The target is a bacterial DinB-like domain-containing protein.

Target sequence: MADFEAISARNRLSIEYFGLNYIHDRKKMTQSELIILNFTEIRRKSIKLWKGLPKSHYNWKPDDKAMTAIEMIRHVLEADYGWNIIINKGDMTNYSTPWKNRPFISLTDELEFAEPYRNTFLESVRQFSDRELNETEIIHPGNGDKKNLAKYLLRIGYHESVHAGQFLSYLRAMKINRPEIWV

Starting binder sequence: MKLTKAEREKLLEAAEFVRDHMGDNPDFRVDSKGMTEKQQDDFLARFLKAFPNKRSERLYKKLKA

Backbone model:
Amino acid sequence: MADFEAISARNRLSIEYFGLNYIHDRKKMTQSELIILNFTEIRRKSIKLWKGLPKSHYNWKPDDKAMTAIEMIRHVLEADYGWNIIINKGDMTNYSTPWKNRPFISLTDELEFAEPYRNTFLESVRQFSDRELNETEIIHPGNGDKKNLAKYLLRIGYHESVHAGQFLSYLRAMKINRPEIWV
Amino acid sequence: MKLTKAEREKLLEAAEFVRDHMGDNPDFRVDSKGMTEKQQDDFLARFLKAFPNKRSERLYKKLKA
């Protein structure tokens, strides 16, 4: 009884605290906070989806030119490191992925390794003011076009969502139950 | 002065990251090791031109040397 009430009360307090702060912030949520909310919701769904991949299918791919399932997971995770360089106007000509030569052991290990790069990226996003998001120009490294920072960040969310759709198709082709990510 | 082997390898990695994550087809993966040297040079020239700064200009000159 006391153990369950203590645990439940702690969990409710933690949820209520975050919810209360979130409600107060929602009255005047900044653009960076909205973008981060979108990023964190997309990643939550990606992780739920990736947890549906059994180890026996780690190296599965639909054809010779496609990413394997675990290559796709890593592709999404390591992108946070590159995105962070780009949004801070860093020099991509000196880019080297922290994942170089790293074996894929498990999803848990991969997520633990990725966590500091994810947190660094999200903190960089959190530091941008509404004005910076609307007025700062980023050179799009794929075609050299100038893009405003907010538009660039929204494209990052789009990129991960496309890969979530691809991963759903992978699980379907593997005949594996697909985790429910629409909730 | 020409690109060193180490410089070339780092640039190919950076160009691959950009193409893989920022290209028009996110399902596309670039394998620069499967390219000829000319194909790699064209790939790197395009990357360096899309990312203009003093370092990329210097590297572009070394690529064309």

Every structure and every effect on binding here is a computed prediction, and none has been measured.

Q: Is p.Pro26Lys predicted to raise binding?

A: It isn't; binding stays about flat. The binder's Pro26, in a loop, only grazes the target's Met67, His159, Val162 and His163, and lysine finds no lasting partner. The binder's Lys10 and Asp27 lose their hydrogen bonds to the target's Asn94 and Gln166, at little apparent cost. The change is not kept.

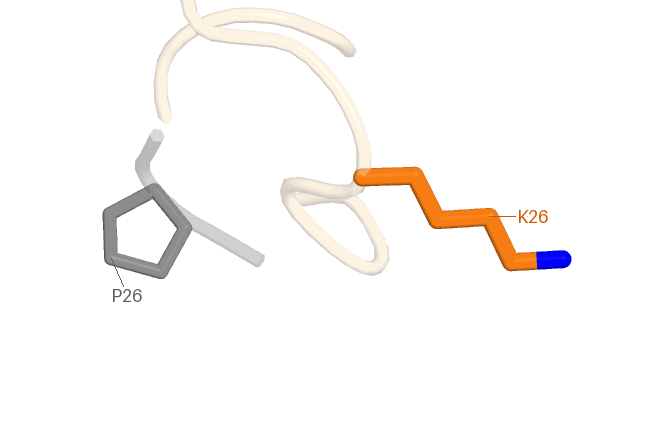
The p.Pro26Lys site, with the old binder laid onto the new pose, the old side chain gray and the new one orange; target residues, blue in close-ups, are too distant to be drawn here. Here and below, any dashes link polar atoms that lie close in one sampled model; the text follows the consensus of the predictions, so the two can differ.

Q: How does predicted binding shift, if at all, with p.Ala14Arg?

A: It shifts downward. Ala14, in the binder's first helix, lightly brushes the target's Met92, Thr93 and Tyr95. The arginine mutant cannot be placed reliably, so its contacts are unknown, but a long, charged side chain may not fit where a methyl group does. Alanine stays.

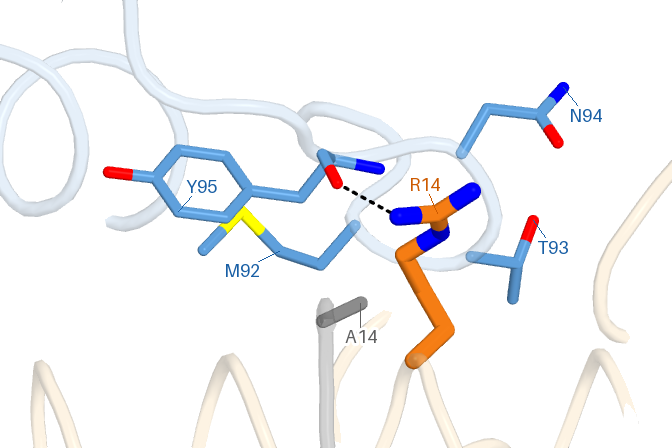
The p.Ala14Arg change beside the target's Met92, Thr93, Asn94 and Tyr95.

Q: Might p.Arg55Asn be expected to bind more poorly?

A: No; it should bind better. Arg55, in the binder's third helix, forms a salt bridge with the target's Asp91 and a hydrogen bond to Thr93. Asparagine hydrogen-bonds to both, plausibly with less flexibility to give up on binding. The binder's Phe51 also gains contact with the target's Ile86, while Lys10 loses its hydrogen bond to the target's Asn94. This becomes the best design so far.

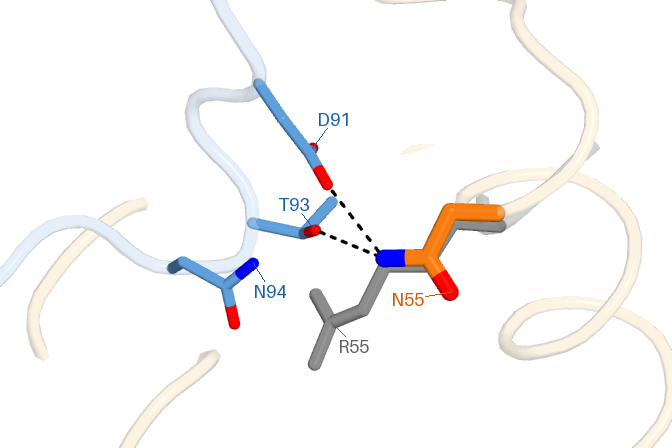
The p.Arg55Asn change with the target's Asp91, Thr93 and Asn94.

Q: Does p.Val18Glu raise predicted binding?

A: It doesn't; it lowers it. Val18, in the binder's first helix, rests against the target's Pro141. Glutamate does too, but the binder's Met22 loses touch with that proline. A longer, charged side chain probably suits this nonpolar spot poorly, and valine is retained.

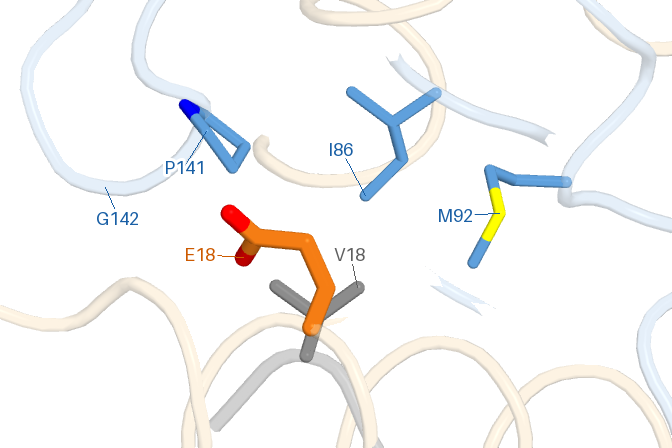
The p.Val18Glu change among the target's Ile86, Met92, Pro141 and Gly142.

Q: Which way, if any, does p.Lys10Ala move modelled binding?

A: It moves it down. In the best design so far, Lys10 of the first helix lies along the target's Asn94. Alanine merely skims the target's Thr93 and Tyr95, and the binder's Phe47 loses contact with Thr93. Lysine's reach seems useful even without a hydrogen bond, and it stays.

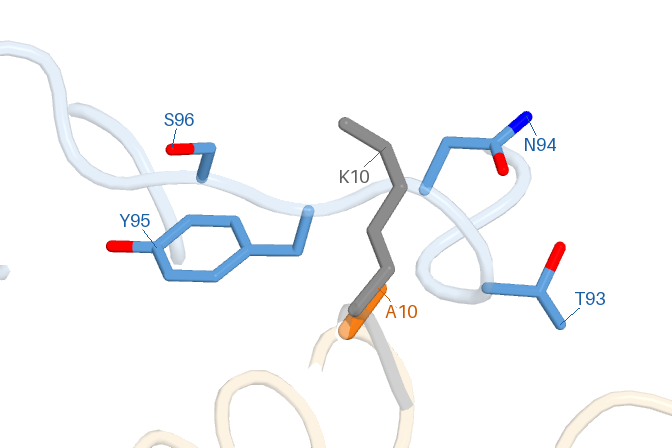
The p.Lys10Ala change next to the target's Thr93, Asn94, Tyr95 and Ser96.

Q: Might p.Ala14Met be expected to weaken binding?

A: Yes, much poorer binding is expected. The binder's Ala14 now sits against the target's Tyr95, and the methionine mutant yields no trustworthy pose. Methionine is uncharged, so its sharing arginine's fate suggests a problem of size. The change is dropped.

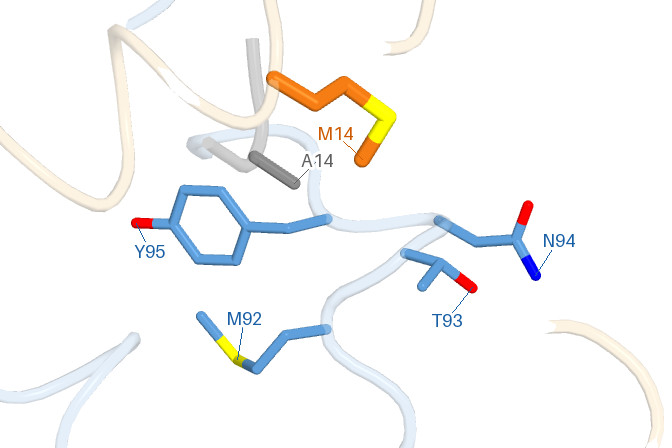
The p.Ala14Met change beside the target's Met92, Thr93, Asn94 and Tyr95.

Q: Is p.Asn55Tyr predicted to improve binding?

A: It isn't; binding falls. Tyrosine leans on the target's Asp91 and Thr93 without the hydrogen bonds that the binder's Asn55 makes to them, and the binder's Phe47 parts from Thr93. A bulky ring looks like a poor substitute for a compact amide at this polar site. Asparagine remains.

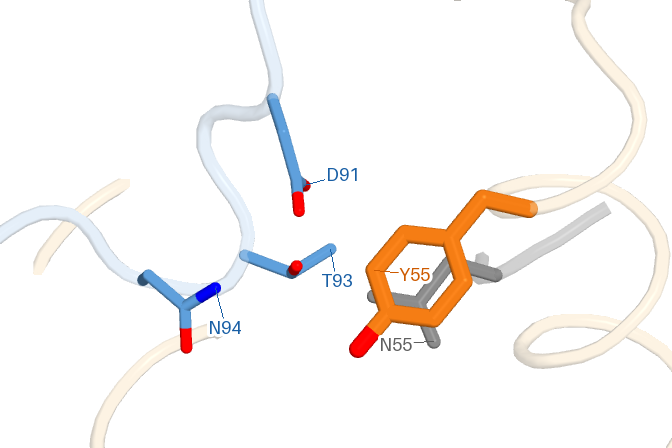
The p.Asn55Tyr change with the target's Asp91, Thr93 and Asn94.

Q: What happens to computed binding with p.Phe47Tyr?

A: It goes down. Phe47, in the binder's second helix, nestles against the target's Met92 and Thr93. Tyrosine trades that packing for a hydrogen bond to the Met92 backbone, and the binder's Phe51 loses the target's Ile86. The new bond apparently cannot repay the lost nonpolar contact, so phenylalanine stays.

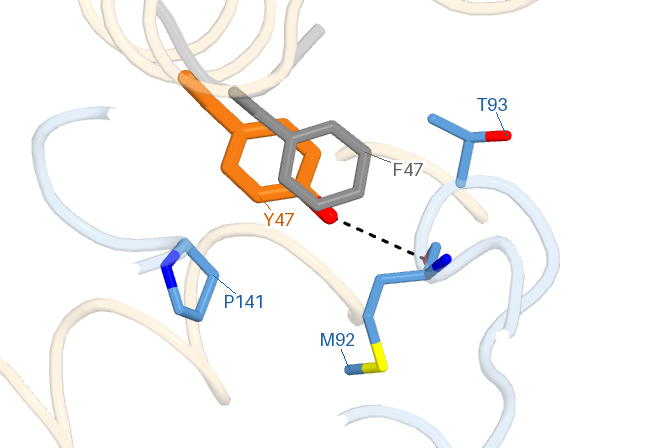
The p.Phe47Tyr change near the target's Met92, Thr93 and Pro141.

Q: Would p.Asn55Lys be expected to bind less well?

A: Yes, weaker binding is expected. Where the binder's Asn55 hydrogen-bonds to the target's Asp91 and Thr93, lysine makes a salt bridge with Asp91 and hydrogen bonds to Thr93 and Asn94. That looks attractive, but the binder's Lys10 and Phe51 lose their packing against the target's Asn94 and Ile86. Like arginine and tyrosine, lysine may be too large to let its neighbors settle. It is not kept.

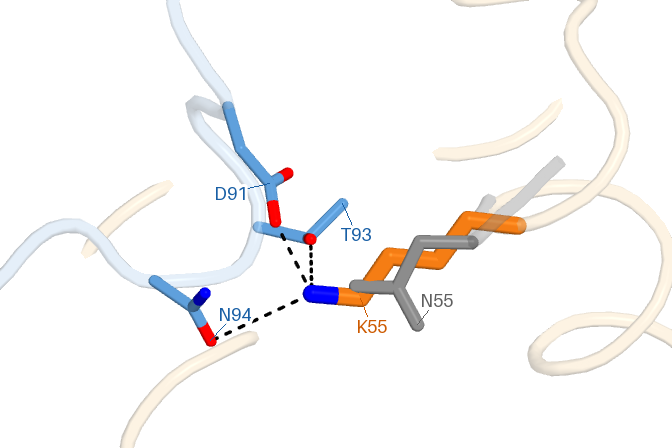
The p.Asn55Lys change with the target's Asp91, Thr93 and Asn94.

Q: Does p.Leu11Ile strengthen binding in the prediction?

A: It doesn't; it weakens it. Leu11, in the binder's first helix, touches the target's Thr93, whereas isoleucine holds no consistent contact. Isoleucine branches closer to the backbone, which probably leaves it the wrong shape to reach. Leucine stays.

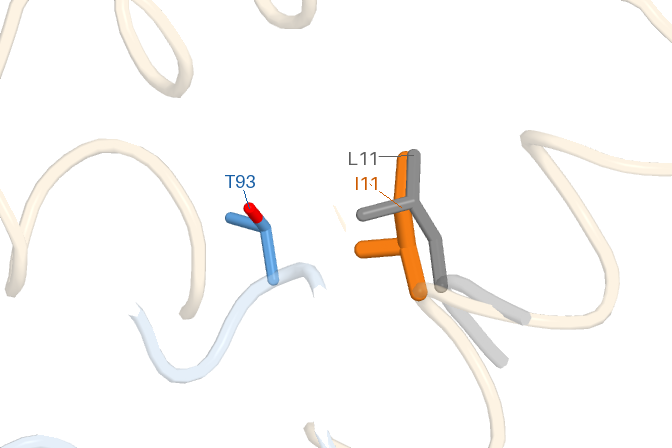
The p.Leu11Ile change opposite the target's Thr93.

Q: How does predicted binding respond to p.His21Ala?

A: It declines. His21, in the binder's first helix, hydrogen-bonds to the side chain and backbone of the target's His75 and packs against His75 and Ala79. Alanine keeps the Ala79 contact and gains a backbone hydrogen bond to the target's His159, but loses His75 altogether. The ring seems to supply bulk and polarity that a methyl group cannot, and histidine is retained.

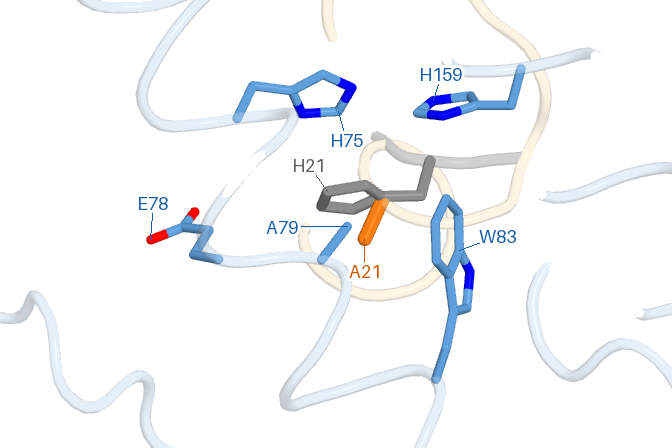
The p.His21Ala change among the target's His75, Glu78, Ala79, Trp83 and His159.

Q: Might p.Leu59Phe be expected to bind more poorly?

A: No; it should bind far better. Leucine and phenylalanine at this position in the binder's third helix both press on the target's Thr93, and the binder's Asn55 actually loses its hydrogen bond to that residue. These contacts don't explain so large a gain. The broader ring may cover Thr93 more fully or steady the binder's own fold. This is now the best design so far.

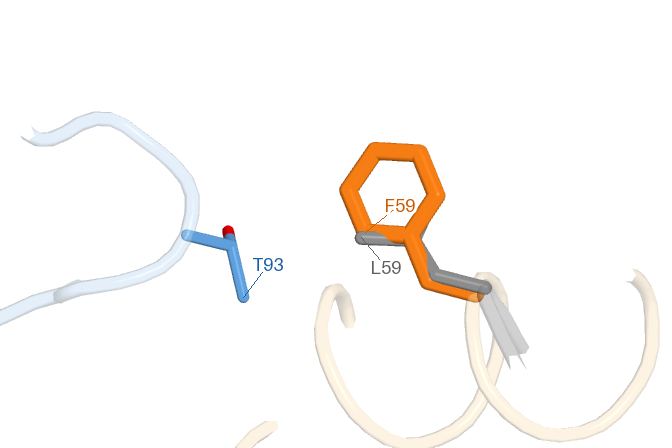
The p.Leu59Phe change opposite the target's Thr93.

Q: With Phe59 in the binder, does p.Ala14Met raise predicted binding?

A: It doesn't; it lowers it sharply. Methionine keeps alanine's contact with the target's Tyr95 and adds Met92. The binder's His21 also gains hydrogen bonds to the target's His75, and its Arg29 a salt bridge with the target's Glu71. These gains don't account for the drop, which fits the earlier suggestion that position 14 has little room. Alanine stays.

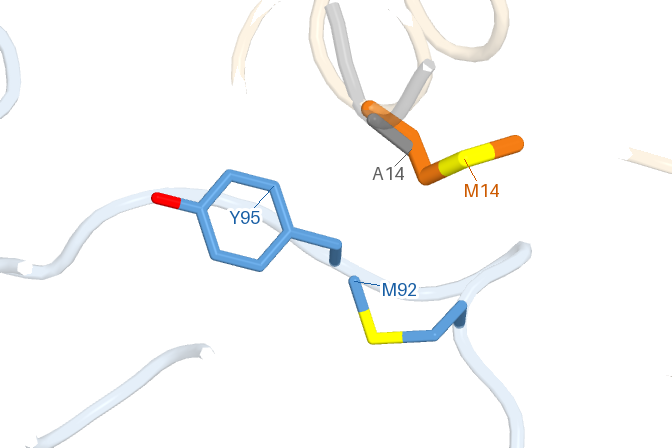
The p.Ala14Met change beside the target's Met92 and Tyr95.

Q: How does modelled binding shift, if at all, with p.Arg46Gln?

A: It hardly shifts. Arg46, in the binder's second helix, hydrogen-bonds to the backbone of the target's Gly142, while glutamine only grazes the target's Pro141. That bond seems to be worth little, perhaps because water competes for it. The change is not carried forward.

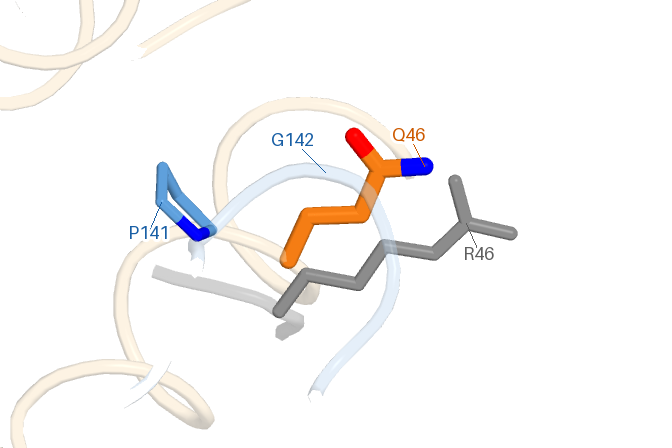
The p.Arg46Gln change near the target's Pro141 and Gly142.

Q: Should we expect poorer binding from p.Phe59Tyr?

A: No; binding should be similar. Either ring lies against the target's Thr93, although with tyrosine the binder's Lys10 slips off the target's Asn94. The aromatic ring appears to be what matters, with the hydroxyl tolerated here as it is not at the binder's position 47. Phenylalanine remains.

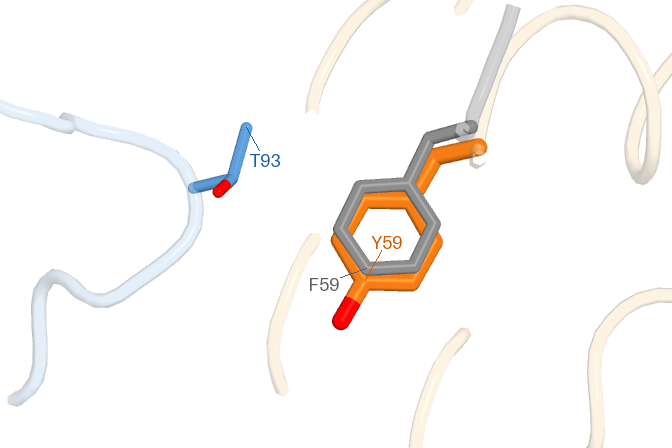
The p.Phe59Tyr change opposite the target's Thr93.

Q: Is p.Val18Ala predicted to raise binding?

A: It is. Alanine keeps valine's contact with the target's Pro141, and the binder's neighboring Arg19 now packs against Pro141 and Gly142. A smaller side chain may let the first helix draw closer to this target loop, which would also fit the poorer result with glutamate. The change is kept.

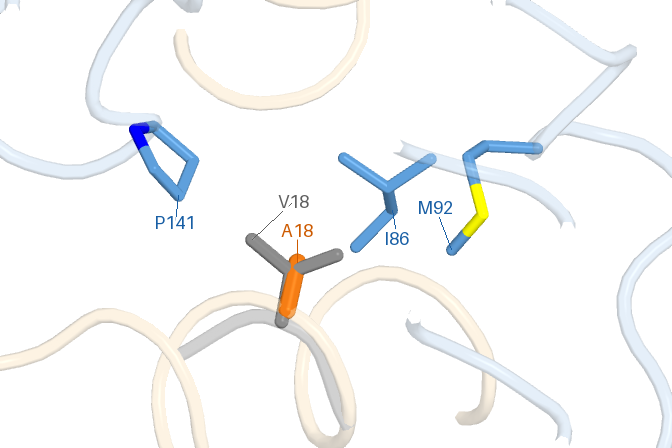
The p.Val18Ala change among the target's Ile86, Met92 and Pro141.

That mutant is the best design overall. It carries p.Val18Ala, p.Arg55Asn and p.Leu59Phe, has a confidently modelled interface, and is predicted to bind far better than the starting binder.

Final binder sequence: MKLTKAEREKLLEAAEFARDHMGDNPDFRVDSKGMTEKQQDDFLARFLKAFPNKNSERFYKKLKA

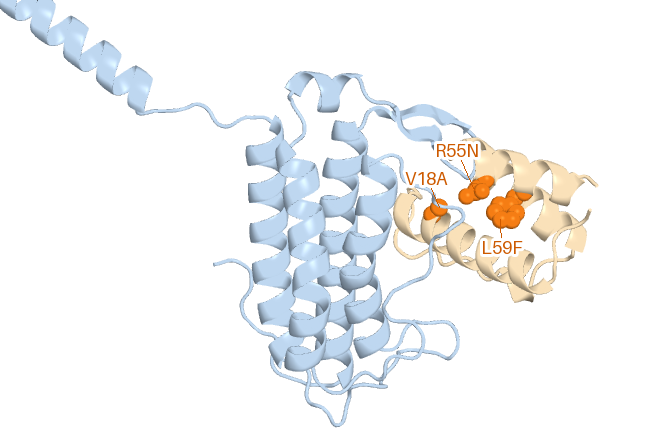
The whole final complex, with the target pale blue, the binder pale orange and the side chains that differ from the start as orange spheres.

The predictions favor a binder that fits closely around the target's loop from Asp91 to Tyr95. On the binder, that means an aromatic ring at 59 and leucine at 11 against Thr93, phenylalanine at 47 against Met92, a short amide at 55 hydrogen-bonding to Asp91, and lysine at 10 reaching Asn94. Along the first helix, they favor alanine at 14 and 18, facing the target's Tyr95 and Pro141, and histidine at 21 against the target's His75, Ala79 and Trp83. The binder's Glu13, Phe17, Met22 and Phe51 also sit in the modelled interface but are untested, while positions 26 and 46 tolerate the changes tried.

The predictions disfavor large side chains at binder positions 14 and 55, glutamate at 18, isoleucine at 11, a hydroxyl on the ring at 47, and trimming 10 or 21 to alanine. Above all, they favor a side chain of the right size and shape over an extra hydrogen bond or salt bridge that comes at the expense of nearby packing.